Minibinder mutations at a helical face of an archaeal GAF domain

The target is a GAF domain-containing protein from Candidatus Heimdallarchaeota archaeon: MEDNLETEPIVEFLKLLSNGDLLDSRTKTIMIQRACRAIKNALDPASILVNYYDHENQLLKPLCILEESTIPKNLEIEMDAFDSENPYTDVFAQADIGWFSVEGIADEQDFKVLLRSQNVSDFIICPMYFGDITVGTISVFLYPNTIKHFF

The starting design is a 73-residue minibinder: DELIEQFEAALKGLDEQIKKVKNPYNRRFLEYLYDDIKSDYKIYEENPSDEFIEEMAAFLAFIRPFLPRLFSR

Predicted structure:
Amino acid sequence: MEDNLETEPIVEFLKLLSNGDLLDSRTKTIMIQRACRAIKNALDPASILVNYYDHENQLLKPLCILEESTIPKNLEIEMDAFDSENPYTDVFAQADIGWFSVEGIADEQDFKVLLRSQNVSDFIICPMYFGDITVGTISVFLYPNTIKHFF
Amino acid sequence: DELIEQFEAALKGLDEQIKKVKNPYNRRFLEYLYDDIKSDYKIYEENPSDEFIEEMAAFLAFIRPFLPRLFSR
Repeated sequence: MEDNLETEPIVEFLKLLSNGDLLDSRTKTIMIQRACRAIKNALDPASILVNYYDHENQLLKPLCILEESTIPKNLEIEMDAFDSENPYTDVFAQADIGWFSVEGIADEQDFKVLLRSQNVSDFIICPMYFGDITVGTISVFLYPNTIKHFF
Repeated sequence: DELIEQFEAALKGLDEQIKKVKNPYNRRFLEYLYDDIKSDYKIYEENPSDEFIEEMAAFLAFIRPFLPRLFSR
């Protein structure tokens, strides 16, 4: 169900990160770190994953900005492996923040098994841009209890 | 001092939003930002390094559109 995500301060802040294409790489890293700490404090998520997009190999590779994560820091997300059911491909295509349920991932996907093992029910994927090109993502993985209270 | 004006505008904007927001997760998010920026402002007033000044100038400029947007709604 589409809701009023556009008016929520957390969502608005993530949208600001998405569109900060005028910032240099160092500045963007600092902004990502500050944003992740604020989100971690507010939502107490299971994990926050930051990836950069390797265009040559069509992979989202880990960018180790944060010290703590229950999801493997070396996790790579293959953009072609999921086809039409890949949440990350959907986010790239729509060029906007995406909200996804773990139950919506195909049962055979290792990613779904991983997220279930961490008691993740839903996640947010925020694309990061340089110009019109998506260069990475920030993913926030949420416990079931957080979803009930956030919305 | 232009950076002082940016610090004060950010803290004022966040305080006003904290008073209006009903969702506890969003309030907690705004309160964290407020406390974080308030702490940084105190550092700026005491003995900031050149690196700290550059980082805070970038951060405050970065969040500025966020604050007016929330007010205009």

The site combines a hydrophobic patch on the target, including Pro9, Ile10, Phe13, Leu16, Met31, Ala38 and Ala42, with charged neighbors such as Glu12, Arg26, Arg34 and Arg37. The binder faces it with its second and third helices. All structures and binding effects here are computed estimates that only experiments could confirm.

Each variant is built on the reference, the best design so far, and compared with it. Mutations are always in the binder, and they carry forward only when a variant becomes the reference.

The first variant combines N23F and Y25F. The binder's loop residue Asn23 grazes target His149 and Phe150, while Tyr25, on helix 2, rests against those residues, Leu43 and Thr146. Relative to the reference, the pair is predicted to disfavor complex formation. Phe23 finds no lasting partner, and Phe25 loses the contact with target Phe150. An unused hydrophobic ring or the missing hydroxyl could be responsible.

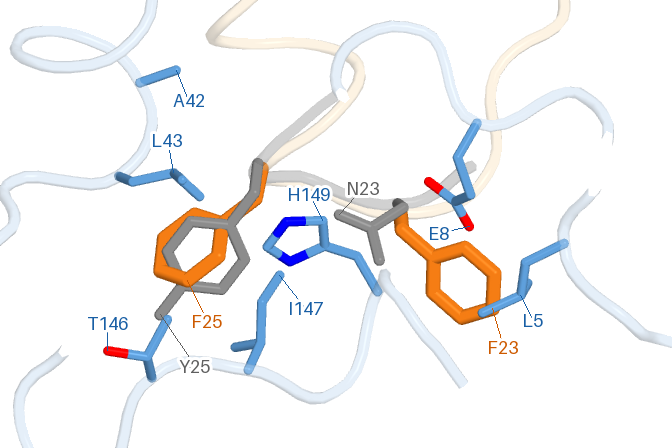
Y25F and N23F near target Leu43, Thr146 and His149, with old side chains in gray, new ones in orange and target residues in blue. Each close-up shows one of several predicted models, with close polar atoms joined by dashes; the discussion ignores those that don't recur across predictions.

Y25F is next paired with F62S. The binder's Phe62, on helix 3, lies against target Leu16, Leu17, Leu23 and Met31. The result is a predicted affinity loss. The complex cannot be modelled reliably. Serine would leave that hydrophobic patch uncovered, although Y25F may contribute too.

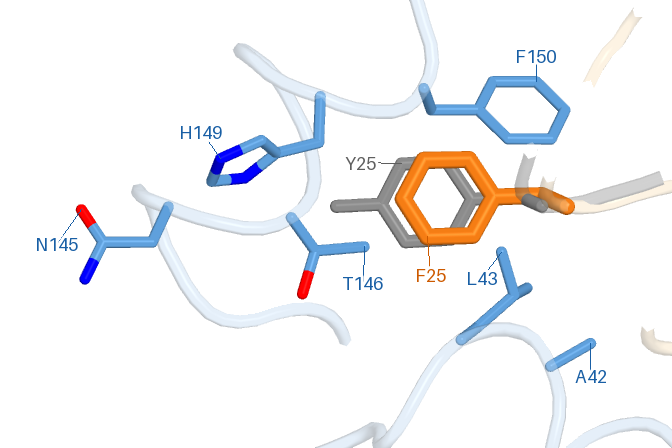
Y25F beside target Leu43, Thr146, His149 and Phe150.

D40E and F66Y alter both binding helices. The binder's Asp40 forms a salt bridge with target Arg34, and its Phe66 contacts target Pro9, Glu12 and Phe13. With these mutations, predicted binding drops sharply. No dependable placement emerges, so a longer acid at 40 and an added hydroxyl at 66 both remain suspects.

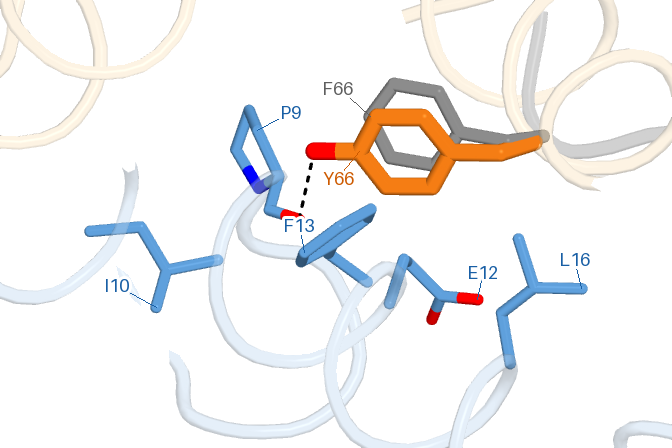
F66Y with target Pro9, Glu12, Phe13 and Leu16.

F59L and F62Y change neighboring rings on helix 3. The binder's Phe59 lies against target Met31 and Arg34, and Phe62 covers the target's leucine-rich patch. This variant is expected to bind much more weakly. Its position on the target is uncertain. Leucine offers less surface and tyrosine brings a hydroxyl to nonpolar surroundings, so either could be costly.

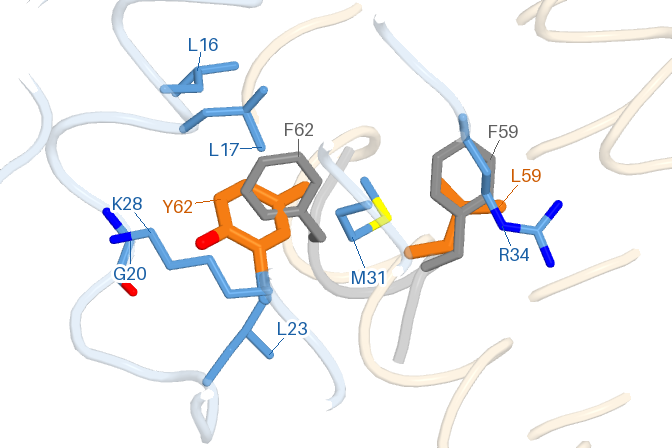
F62Y and F59L near target Leu16, Leu17, Leu23, Met31 and Arg34.

F59M changes only the ring that meets target Met31 and Arg34. In the model, it disfavors complex formation. There is no trustworthy structure to inspect, but methionine is still hydrophobic, which suggests that the position also benefits from a broad, rigid side chain.

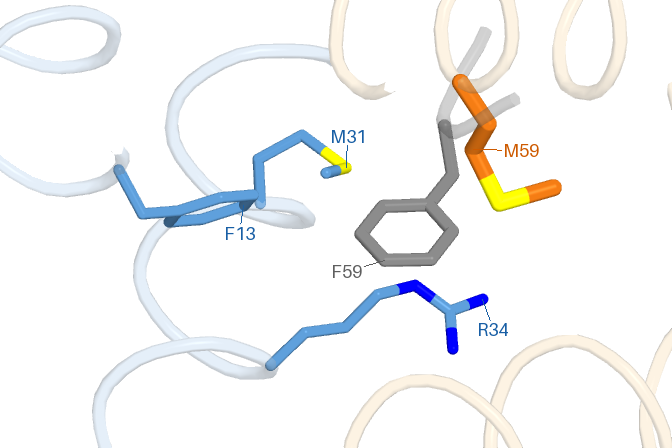
F59M with target Phe13, Met31 and Arg34.

F29Y adds a hydroxyl to the binder's Phe29, which sits on helix 2 among target Pro9, Ile10, Phe13, Ala38, Ile39 and Ala42. The predicted affinity loss is large. The binder no longer settles into a convincing position. This nonpolar pocket probably has neither room nor a hydrogen-bond partner for the hydroxyl.

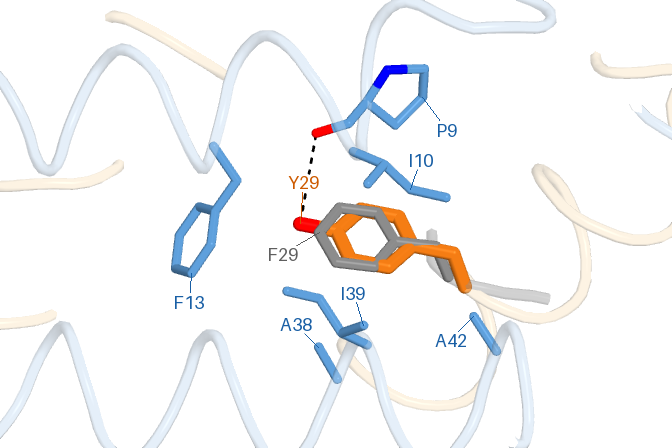
F29Y among target Pro9, Ile10, Phe13, Ala38, Ile39 and Ala42.

F59H puts a smaller, polar ring in place of the phenylalanine against target Met31 and Arg34. Computed binding falls steeply, and the placement is unreliable. Taken with the methionine result, this suggests that position 59 needs both the shape and the nonpolar surface of phenylalanine.

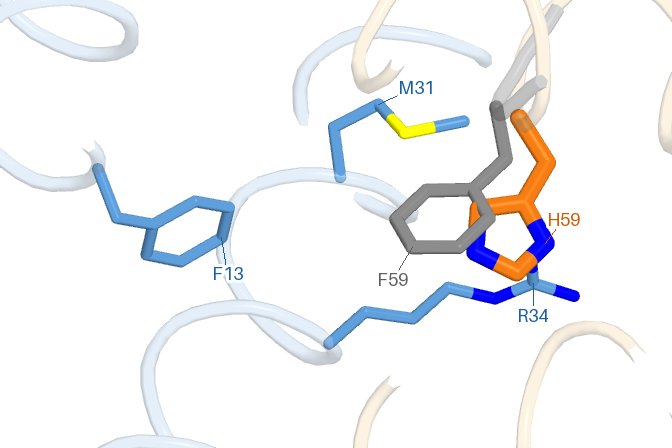
F59H with target Phe13, Met31 and Arg34.

F66W enlarges the binder ring that touches target Pro9, Glu12 and Phe13. The variant is predicted to bind better. Trp66 keeps those contacts and adds a hydrogen bond to the backbone of Pro9, which binder Leu70 now also touches. The indole likely helps by combining a wide nonpolar face with an NH donor. F66W is carried forward in the new reference.

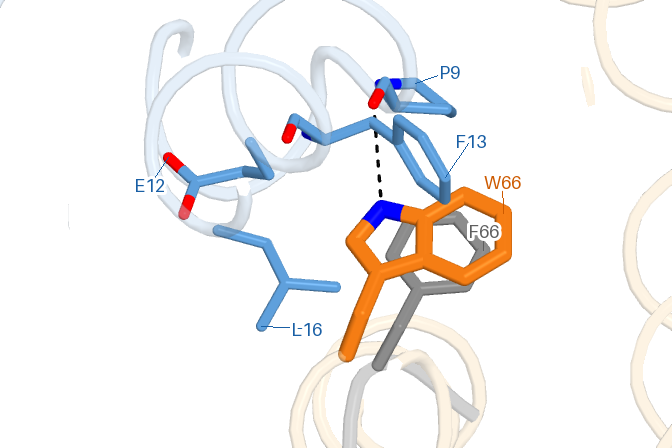
F66W with target Pro9, Glu12, Phe13 and Leu16.

N23S and L33A both shorten side chains. In the reference, binder Asn23 hydrogen-bonds to the backbone of target His149, and binder Leu33 touches target Ala38. The pair is predicted to disfavor complex formation strongly. No clear binding arrangement is found. Serine may not reach the backbone, and alanine may leave a gap in the hydrophobic contact, but the effects cannot be separated.

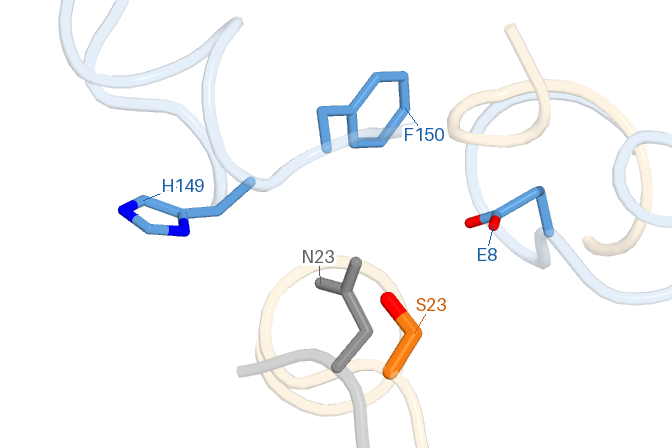
N23S near target Glu8, His149 and Phe150, with the variant laid onto the earlier design's pose.

Another variant combines D36E and P65Q. The binder's Asp36 forms a salt bridge with target Arg34, while Pro65, in helix 3, only brushes target Leu16. The outcome is a large predicted affinity gain. Glu36 reaches both Arg34 and Arg37, and Gln65 remains peripheral. Elsewhere, binder Glu54 pairs with target Arg26 and Glu55 with Arg34, while binder Leu33 gains a contact with target Phe13 and Ile63 loses one. The longer acid plausibly suits the arginines, and removing proline may steady the helix, so neither mutation can take sole credit. Both join F66W in the new reference.

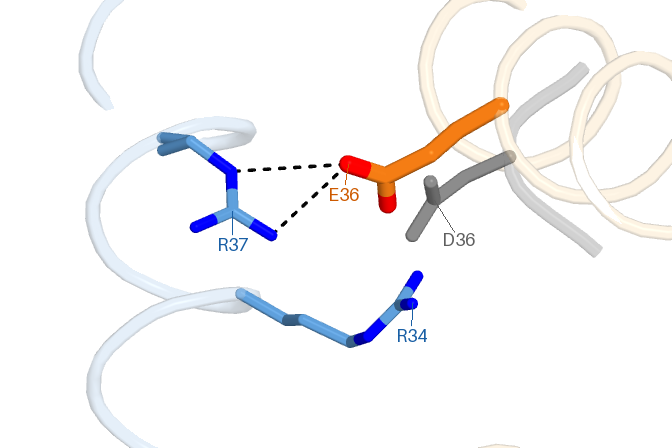
D36E with target Arg34 and Arg37.

N26I and E54R replace two polar contacts. The binder's Asn26 hydrogen-bonds to target Glu8 and touches Pro9, and its Glu54 pairs with target Arg26. With both changes, predicted binding goes down a long way. The binder is modelled in a different pose, with Ile26 against target Ile97, Gly98 and Trp99 and Arg54 lacking a steady partner. Losing the hydrogen bond and placing a positive charge near Arg26 could each undermine the original arrangement.

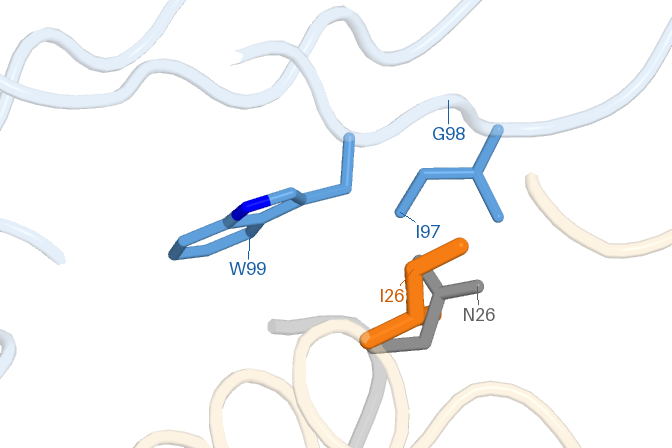
N26I near target Ile97, Gly98 and Trp99, with the old binder laid onto the new pose.

Y25D comes with R73L. The binder's Tyr25 now rests on target Leu43, Ile147 and Phe150, while its terminal Arg73 has only a glancing contact with target Glu6. This variant is expected to bind far worse, and its structure on the target is unresolved. A short acid is a poor match for those hydrophobic residues, making Y25D the likelier cause, though it is not tested alone.

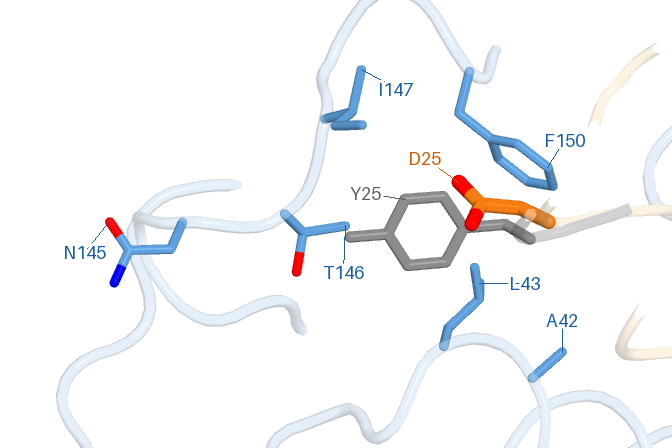
Y25D near target Leu43, Ile147 and Phe150, with the variant laid onto the earlier design's pose.

E55D shortens a helix 3 acid that touches target Ile30 and pairs with Arg34. It seems to leave predicted complex formation unaffected. Asp55 keeps the Ile30 contact but pairs with target Arg26, which binder Glu54 gives up, and the backbone of binder Asn23 gains a hydrogen bond to target Glu6. The nearby arginines apparently allow alternative pairings of similar value. The reference keeps Glu55.

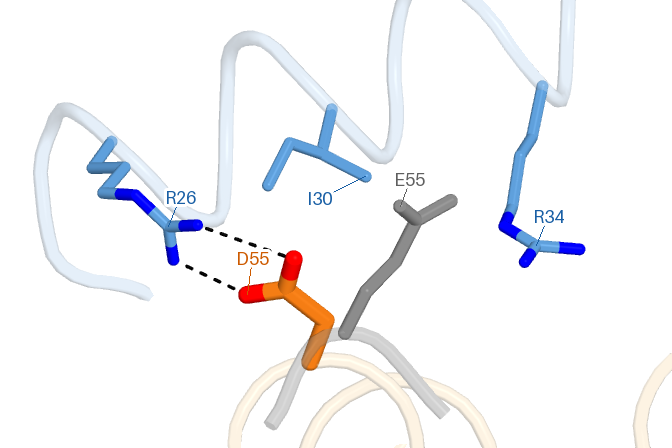
E55D with target Arg26, Ile30 and Arg34.

D40E returns alongside A58N. The binder's Asp40 pairs with target Arg34, and Ala58 sits just within reach of target Thr27 and Met31. The prediction is a large affinity loss, with no credible model of the complex. Asparagine may crowd a tight space. D40E has also appeared in another strongly disfavored pair, which casts suspicion on it without isolating its effect.

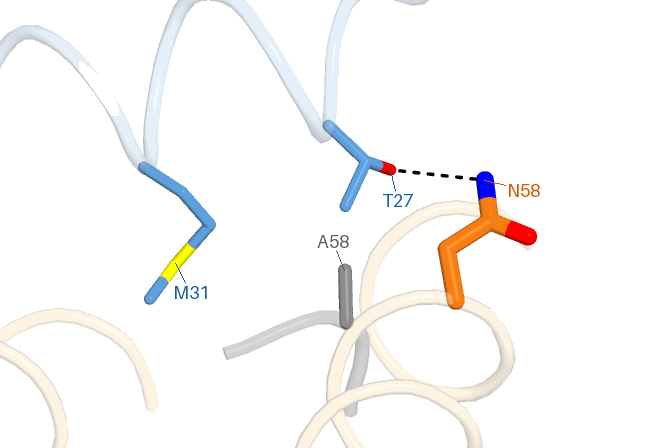
A58N beside target Thr27 and Met31.

F29M puts a flexible chain in place of the binder ring nestled among target Pro9, Ile10, Phe13, Ala38, Ile39 and Ala42. Modelled binding decreases greatly. Met29 no longer touches Pro9 or Ile39, and binder Leu30 also loses Pro9. Binder Glu55 switches from target Arg34 to Arg26, and Glu54 comes close to the like-charged target Asp24. Methionine seems to underfill a pocket where tyrosine is probably too long or too polar.

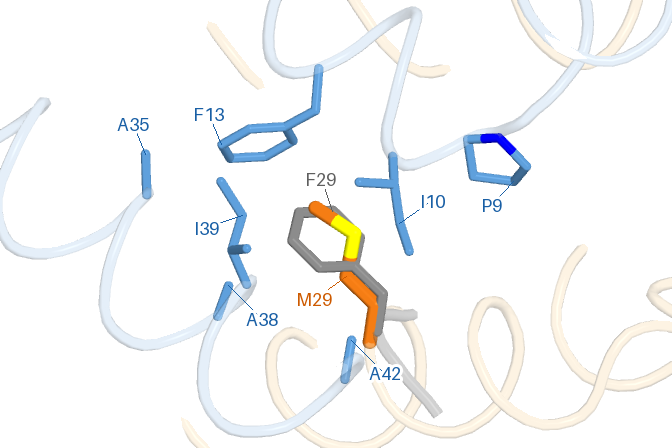
F29M among target Pro9, Ile10, Phe13, Ala38, Ile39 and Ala42.

Y32F is combined with E55D. The binder's Tyr32 lies along target Arg37, Ala38 and Asn41, while Glu55 meets target Ile30 and Arg34. The variant is predicted to bind about as well as the reference. Phe32 retains the same contacts, and Asp55 again takes target Arg26 from Glu54. Since E55D is neutral alone, the hydroxyl at 32 appears dispensable. Neither mutation is kept.

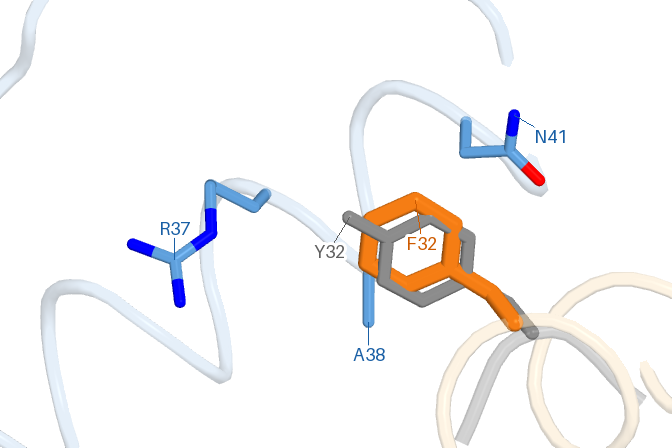
Y32F with target Arg37, Ala38 and Asn41.

L33F and Y41K both fall on helix 2. The binder's Leu33 touches target Phe13 and Ala38, whereas Tyr41 has no consistent target contact. Together they make little difference to predicted complex formation. Phe33 meets the same residues as leucine, and Lys41 stays out of the interface. Position 33 seems able to hold a larger hydrophobe without evident benefit, and the reference is unchanged.

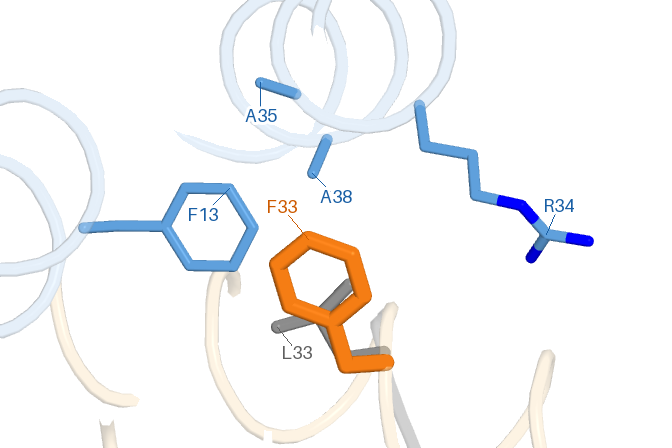
L33F with target Phe13, Arg34, Ala35 and Ala38.

N26F and W66I alter residues that flank target Pro9. The binder's Asn26 hydrogen-bonds to target Glu8, while Trp66 bonds to the Pro9 backbone and contacts Glu12 and Phe13. A large predicted affinity loss follows. Phe26 touches target Pro9 and Ile10, and Ile66 touches Phe13 and Leu16, but both hydrogen bonds are gone. Binder Phe29 and Leu30 lose Pro9, and Arg69 loses its salt bridge with target Glu12. New contacts from binder Tyr25 and Leu70 evidently do not compensate, suggesting that added hydrophobic contact cannot replace this pair of polar anchors.

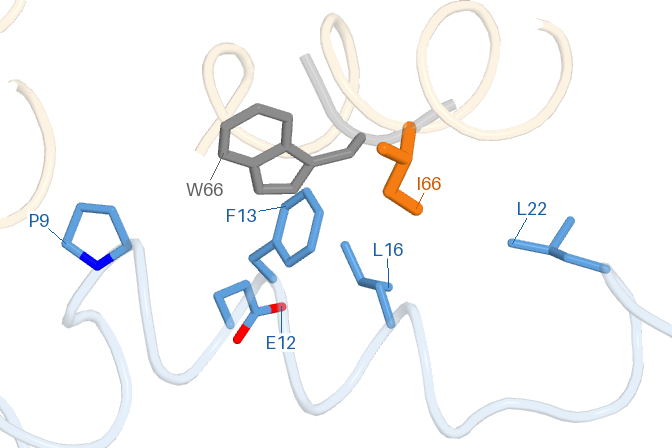
W66I with target Pro9, Glu12, Phe13 and Leu16.

The best design overall carries D36E, P65Q and F66W. It has a confidently modelled interface and is predicted to bind far better than the starting design: DELIEQFEAALKGLDEQIKKVKNPYNRRFLEYLYDEIKSDYKIYEENPSDEFIEEMAAFLAFIRQWLPRLFSR

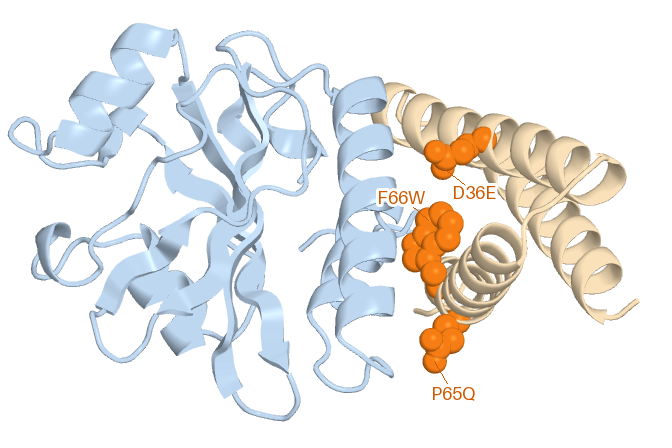
The whole final complex, with the target in pale blue, the binder in pale orange and side chains that differ from the start as orange spheres.

For this target, the predictions favor an aromatic center with well-placed polar contacts around it. The clearest preferences are phenylalanine at binder position 29, in the pocket between target Pro9, Phe13 and Ala42, phenylalanine at 59 against target Met31 and Arg34, and tryptophan at 66, where it can hydrogen-bond to the target's Pro9 backbone. Paired mutations give less direct support for keeping binder Tyr25, Phe62 and the hydrogen-bonding Asn26. Position 32 accepts tyrosine or phenylalanine, and 33 accepts leucine or phenylalanine.

The target's Arg26, Arg34 and Arg37 favor acidic partners. The preferred binder has Glu36, introduced together with Gln65, plus Asp40, Glu54 and either acid at 55. The predictions argue against polar rings or flexible substitutes at 29 and 59. More tentatively, they discourage shrinking the hydrophobic residues at 33 and 62, putting an acid at 25, lengthening Asp40, reversing the charge at 54, or trading the hydrogen bonds at 26 and 66 for purely hydrophobic side chains.